# Designing a nanobody against an HTH cro/C1-type protein

The target is an HTH cro/C1-type domain-containing protein from Betaproteobacteria.

Target sequence: MYTPLKQARIRRGQTLADVAQAVETDDSTISRIENRKQSASPELAEKLARHFGNAVTEIEIIYPERFMQSEKA

Starting nanobody, numbered sequentially along the chain: QVQLVESGGGLVQAGGSLTLSCVASGRTSSLDYMGWFRQAPGKEREFVAAINLKNGSTNYADSVKGRFTISRDDAKNTVYLQMNSLKPEETAVYYCAAVDLKELDEEYEPYQYWGQGTQVTVSS

Predicted complex (target, then binder):
Amino acid sequence: MYTPLKQARIRRGQTLADVAQAVETDDSTISRIENRKQSASPELAEKLARHFGNAVTEIEIIYPERFMQSEKA
Amino acid sequence: QVQLVESGGGLVQAGGSLTLSCVASGRTSSLDYMGWFRQAPGKEREFVAAINLKNGSTNYADSVKGRFTISRDDAKNTVYLQMNSLKPEETAVYYCAAVDLKELDEEYEPYQYWGQGTQVTVSS
Repeated sequence: MYTPLKQARIRRGQTLADVAQAVETDDSTISRIENRKQSASPELAEKLARHFGNAVTEIEIIYPERFMQSEKA
Repeated sequence: QVQLVESGGGLVQAGGSLTLSCVASGRTSSLDYMGWFRQAPGKEREFVAAINLKNGSTNYADSVKGRFTISRDDAKNTVYLQMNSLKPEETAVYYCAAVDLKELDEEYEPYQYWGQGTQVTVSS
């Protein structure tokens, strides 16, 4: 199940590079965050949420596991 | 293999309405998202709206929220874009696109399948 951040990026048709450029970080950082291999700082989460116009929220970015348990079915 | 064919484009006056259709054919049961993008002359293609084909949830660009509605008819493998209160700056070629998440390559644009586009012209 994809994280909310990854789902938002994919649905809007953006590459990792597009998002990285918008929030002034590198592609690998976005990849690690959206795949739960790295935590987003509060500052980066705010930039990401703003970039997506709150299609994904700061809470969903910082604590993606809370929103990925919408049943395993 | 998926083919997407748009229709419904045309000339409309500012403030008017238009409905675009996108018919999907081929291996359509594997698709996860369908959406609409648009490209004005001299500009980059931009996201307009998308629908999750599994749960029906929708997502819109901020510039079109409240005026555009994406919907689907699963029996016809068709996705629609209802465009209301059209503005001259929304003149563009509108493209239908689709994602199969099993074919996703993180280094490339997420949408793998694209239609030929349909011209929408909004006159002032």

All structures and effects on binding here come from computational predictions, and none is measured.

## CDR3 around position 106

What happens when the binder's CDR3 takes E106S and P110N?

Prediction: The pair strongly destabilizes the complex. In the starting design, E106 forms a salt bridge with target K6, and P110 rests against target I10, G13 and Q14. The variant cannot be placed reliably, so losing that charge and ring is only a plausible explanation.

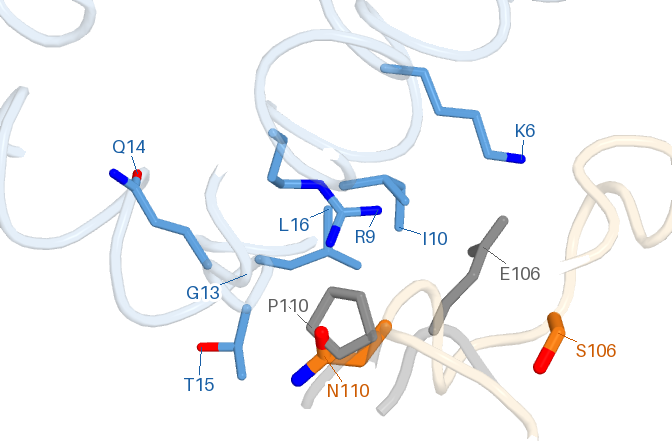
E106S and P110N near target K6, I10, G13 and Q14, with old side chains gray, new ones orange and target residues blue. Dashes in these pictures mark polar contacts in a single prediction; the text goes by what most predictions agree on, which may be fewer bonds.

How do E106D and Y108E, also in CDR3, compare with the start?

Prediction: They stabilize the complex, and this variant becomes the working design. The shorter D106 keeps the salt bridge to target K6 and adds one to R9, though it remains near the like-charged E34. Position 108 only grazes target T15 before and after, so the added bridge is the likelier cause.

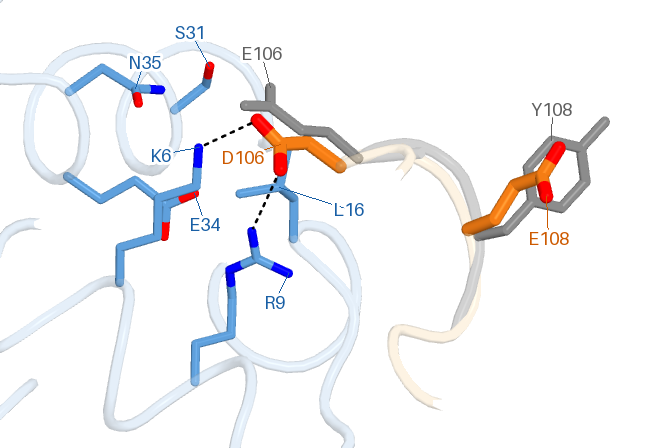
E106D and Y108E with target K6, R9, L16 and E34.

## The face around target I10 and R11

What follows from N59D in CDR2 and E109N in CDR3?

Prediction: The complex is stabilized, and both mutations join the working design. N59 hydrogen-bonded to target R12, whereas D59 lies against R11 and forms salt bridges with both arginines. That charge pairing probably outweighs the lost hydrogen bond from binder S57 to R11. Position 109 still only brushes target G13 and T15.

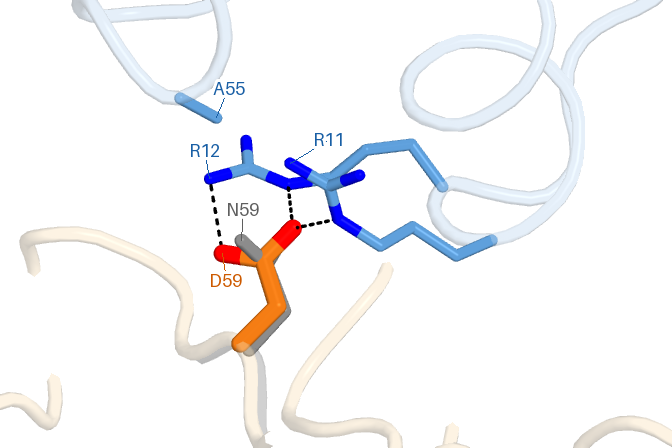
N59D beside target R11, R12 and A55.

How does the complex respond to Y33T in CDR1 and L101M in CDR3?

Prediction: It is destabilized, so neither is kept. Y33 covered target I10 and R11, but the small T33 makes no lasting contact. M101 retains leucine's contact with target Y2 and gives up I10, leaving that hydrophobic side chain less covered from both positions.

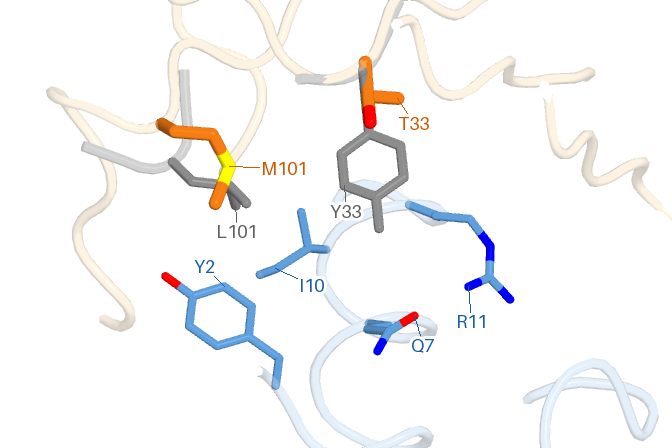
Y33T and L101M with target Y2, I10 and R11.

What about Y33F and L101E at the same positions?

Prediction: Stability is essentially unchanged, and the working design stays. F33 meets target I10 and R11 as tyrosine did. E101 loses leucine's hold on target Y2 and I10, and framework F37 leaves target G13. This suggests that the ring at 33 matters more than its hydroxyl or the leucine at 101.

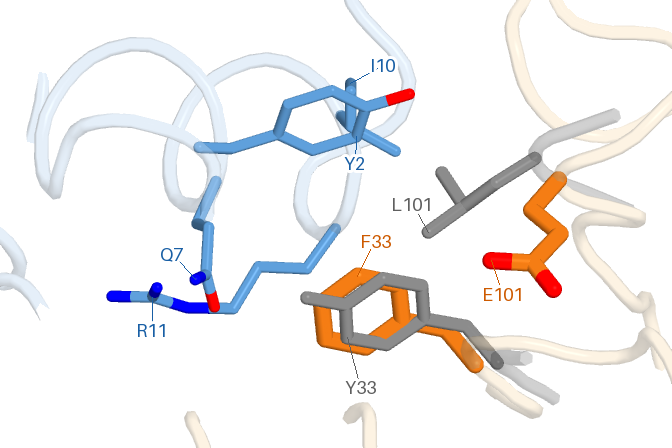
Y33F and L101E with target Y2, I10 and R11.

## Position 59 and the target's arginines

What is the effect of D59P in CDR2 with D106Q and Y111D in CDR3?

Prediction: Together they greatly destabilize the complex. Both aspartates supplied salt bridges, and D106 also lay against target R9 and L16, with a backbone hydrogen bond to L16. Y111 contacted target R11 and G13 and hydrogen-bonded to the R11 backbone. No trustworthy pose emerges, and the blame cannot be divided.

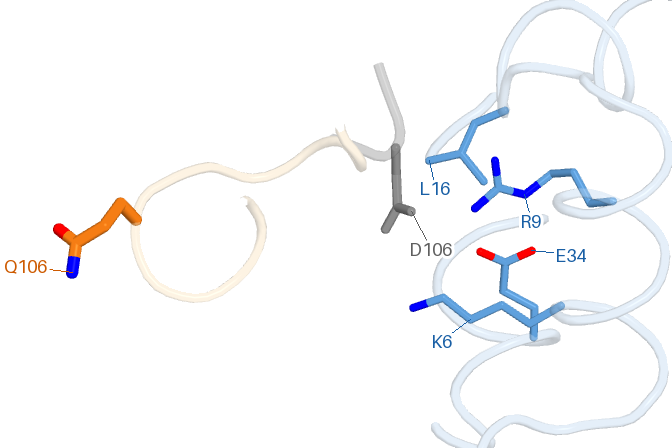
D106Q near target K6, R9, L16 and E34, with the variant laid onto the earlier design's pose.

Where do D59A and the CDR3 mutation L104F lead?

Prediction: A large destabilization results. A59 still touches target R11 but cannot form salt bridges. L104 sat against target Y2 and I10, while the bulkier F104 merely skims K6. The binder shifts, and new backbone hydrogen bonds to target R11 and Y2 apparently fail to offset the losses, which include the bridge from D106 to target K6.

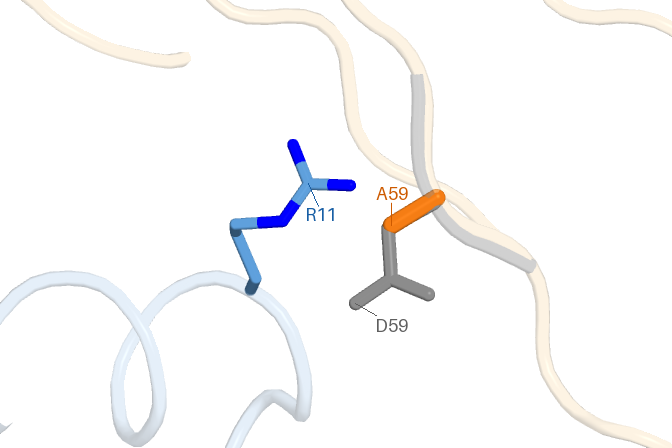
D59A near target R11, with the old binder laid onto the new pose.

How does D59Q fare alongside L101M?

Prediction: This pair destabilizes the complex severely. Neutral Q59 hydrogen-bonds to target R12 and touches A55, but both salt bridges disappear. M101 gains a backbone hydrogen bond to target Y2 and leaves I10, while binder L104 loses Y2. Since position 101 tolerated glutamate, the missing charge at 59 is the stronger suspect.

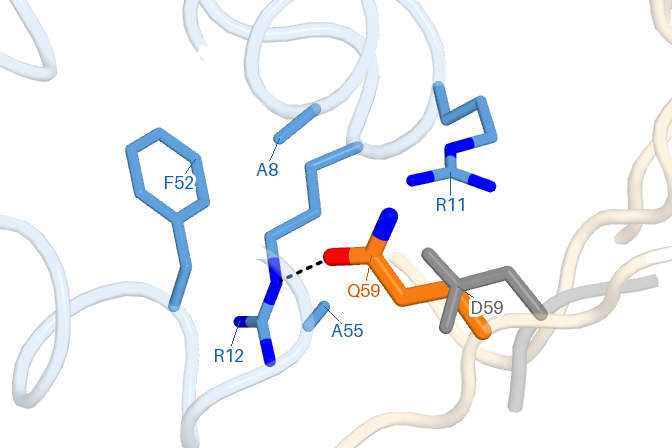
D59Q with target R11, R12 and A55.

What comes of combining Y33W with D59P?

Prediction: The complex is heavily destabilized, and no dependable pose is found. Proline removes the charge facing target R11 and R12, and tryptophan may crowd the spot against I10 and R11 where tyrosine fitted. Either could be responsible.

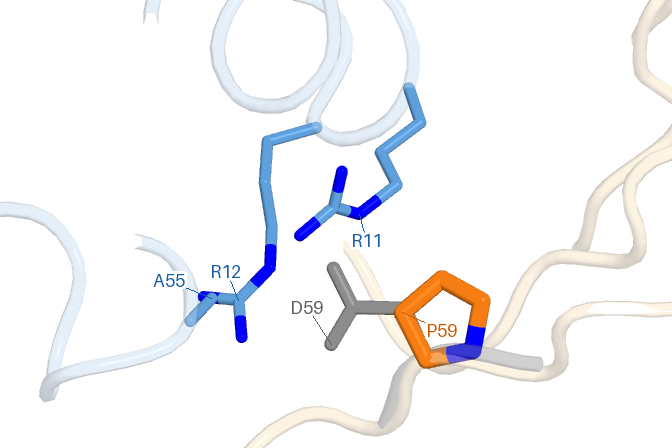
D59P near target R11, R12 and A55, with the variant laid onto the earlier design's pose.

## Along the CDR3 loop

What do E103L, E107S and E108K do in CDR3?

Prediction: They stabilize the complex, and all three enter the working design. The contacts do not explain why: position 103 has no persistent partner, and 107 and 108 only graze target T15, before and after. Reducing the loop's negative charge may help, but that is conjecture.

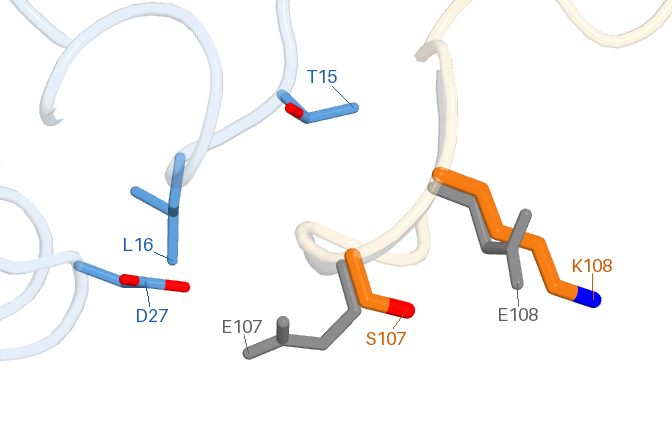
E107S and E108K near target T15, L16 and D27.

And if the same loop takes V99W, L104G and D106L?

Prediction: Strong destabilization follows. V99 fitted against target I10, which the much larger W99 hardly reaches, and G104 has no side chain to cover Y2 and I10. L106 touches target Y2 and makes a backbone hydrogen bond to R9, but forfeits both salt bridges. Binder S107 takes over the contact with target L16, evidently too little to compensate.

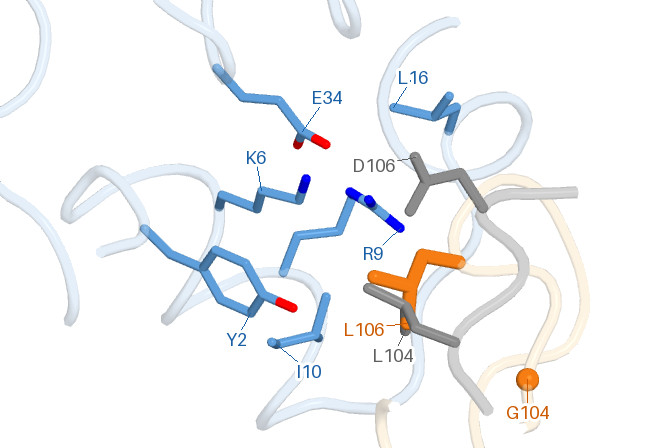
L104G and D106L with target Y2, K6, R9, I10 and L16.

How do two phenylalanines, L104F and Y111F, affect the complex?

Prediction: They destabilize it markedly. F104 keeps target I10 but trades Y2 for K6, and nearby D106 loses its packing against target R9 and its backbone bond to L16. F111 still covers target R11 and G13 but lacks the hydroxyl to bond with the R11 backbone. Extra bulk, the lost hydrogen bond or both may be at fault.

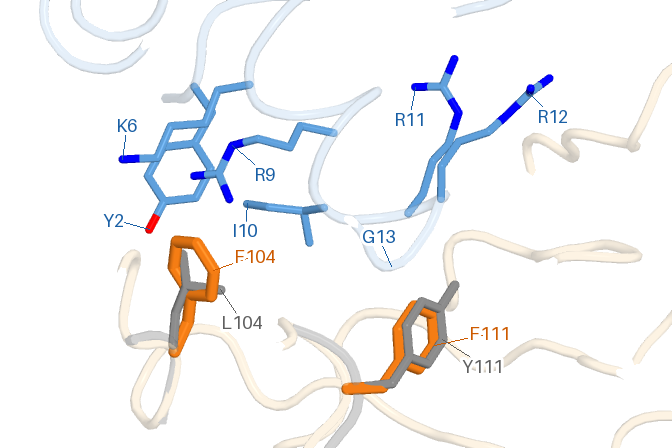
L104F and Y111F with target Y2, K6, I10, R11 and G13.

What is the result of L101G with P110D?

Prediction: The complex is far less stable. G101 keeps only a faint touch on target Y2. P110 nestled against target I10, G13 and Q14, whereas D110 just brushes I10, although binder N109 moves against G13. Given the earlier tolerance at 101, losing proline's shape probably matters more, though glycine could also loosen the loop.

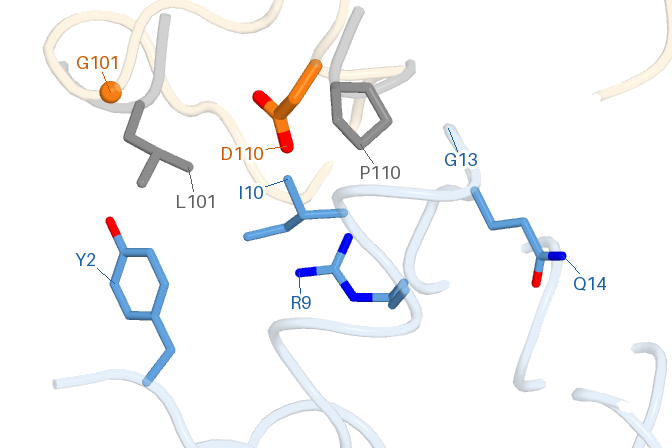
L101G and P110D with target Y2, I10, G13 and Q14.

## The residues surrounding target R11

What happens with Y33E in CDR1 and P110A in CDR3?

Prediction: These mutations sharply destabilize the complex. E33 gains a salt bridge to target R11 but abandons I10, and binder D59 loses its own bridge to R11, so one ion pair simply replaces another. A110 keeps target I10 without reaching G13 or Q14. New contacts from binder A50, S57 and N109 do not seem to replace the two rings.

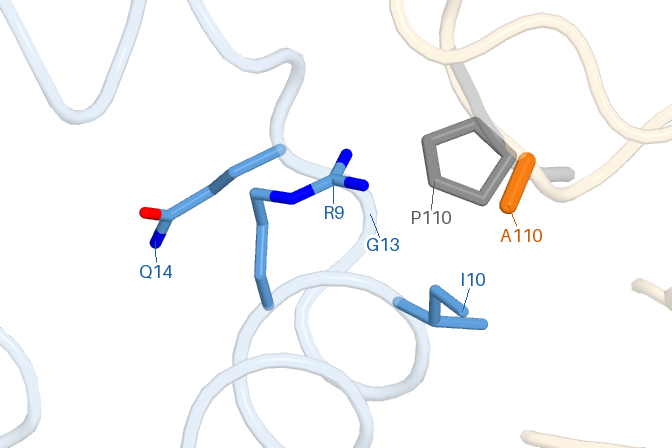
P110A with target I10, G13 and Q14.

How does the binder respond to Y33S and Y111E?

Prediction: The complex is destabilized by a wide margin. S33 retains only target R11, while E111 loses tyrosine's hydrogen bond and packing and scarcely meets I10. The binder moves, breaking the bridges from D59 to target R11 and from D106 to K6. The two tyrosines may therefore help hold the acids in position.

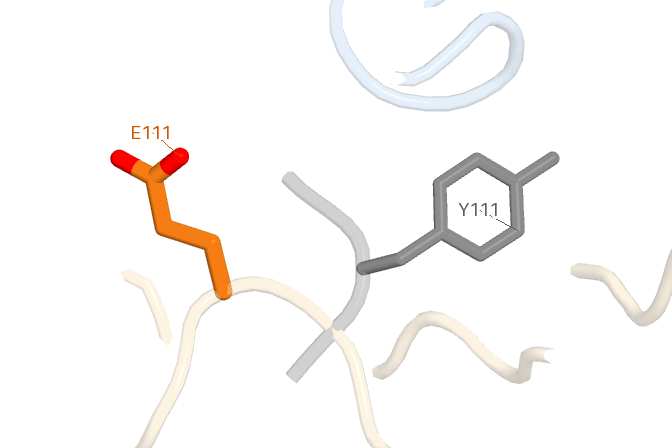
Y111E, with the old binder laid onto the new pose and no target residue close enough to be drawn.

What about L104Y and Y111W in CDR3?

Prediction: They bring a major destabilization, with no credible pose. Leucine fitted against target Y2 and I10, and tyrosine bonded to the R11 backbone. Both replacements are larger, so crowding is possible but unconfirmed.

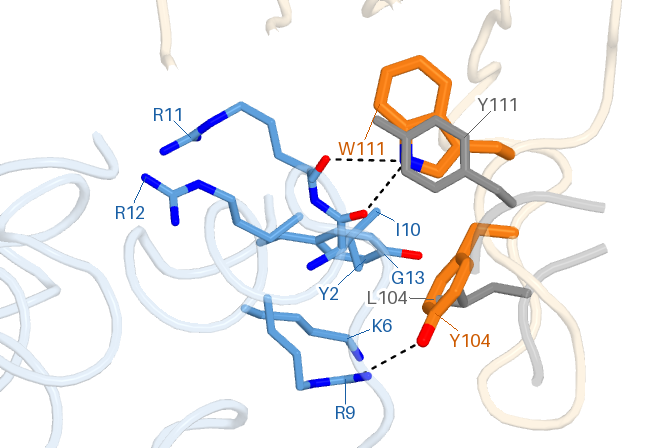
L104Y and Y111W with target Y2, I10, R11 and G13.

What if N52D and D59N move the negative charge within CDR2?

Prediction: The swap destabilizes the complex and is dropped. Binder position 52, previously without a lasting contact, now forms a salt bridge with target R11, and binder S57 regains its hydrogen bond there. N59 offers only a hydrogen bond to target R12. An acid seems better placed at 59, where it reaches both arginines.

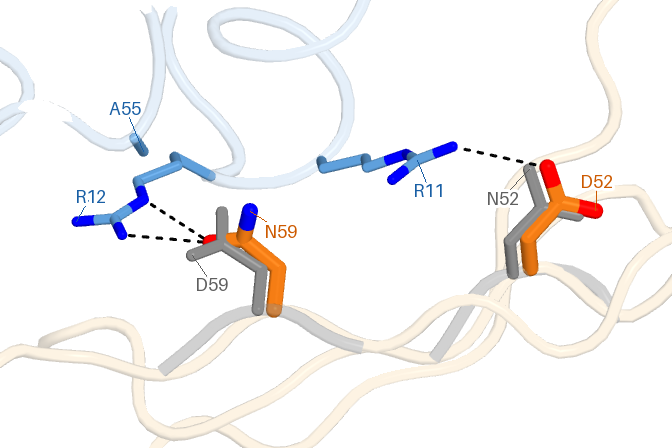
N52D and D59N with target R11, R12 and A55.

## What this target wants from a binder

The best design carries N59D, E103L, E106D, E107S, Y108K and E109N. It is predicted to form a much more stable complex than the start, with a confidently modelled interface.

Final sequence: QVQLVESGGGLVQAGGSLTLSCVASGRTSSLDYMGWFRQAPGKEREFVAAINLKNGSTDYADSVKGRFTISRDDAKNTVYLQMNSLKPEETAVYYCAAVDLKLLDDSKNPYQYWGQGTQVTVSS

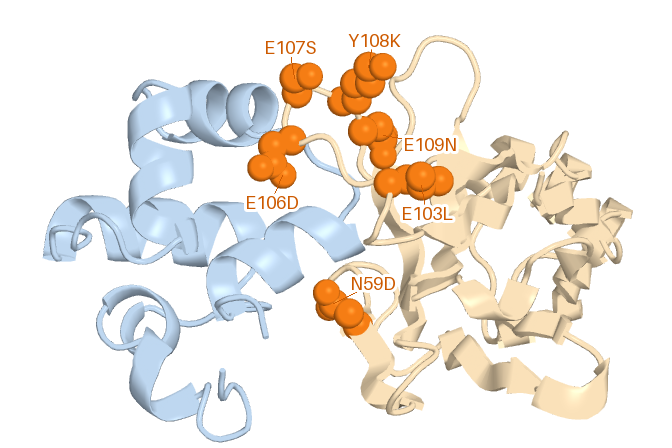
The final complex, with the target pale blue, the binder pale orange and side chains that differ from the start as orange spheres.

The predictions favor two precisely placed aspartates on the binder: D59 facing target R11 and R12, and D106 facing K6 and R9. Around target I10, they favor an aromatic ring at binder position 33, either tyrosine or phenylalanine, with compact V99, L104 and P110. Y111 adds both packing and a hydrogen bond to the target's R11 backbone. Position 101 appears more forgiving, and the peripheral positions 103, 107 and 108 do well without acids.

The changes to avoid are neutralizing either aspartate, shrinking the ring at 33, putting an aromatic residue at 104, and replacing P110 or Y111. Because mutations were always tested in groups, these preferences are inferred from patterns across variants.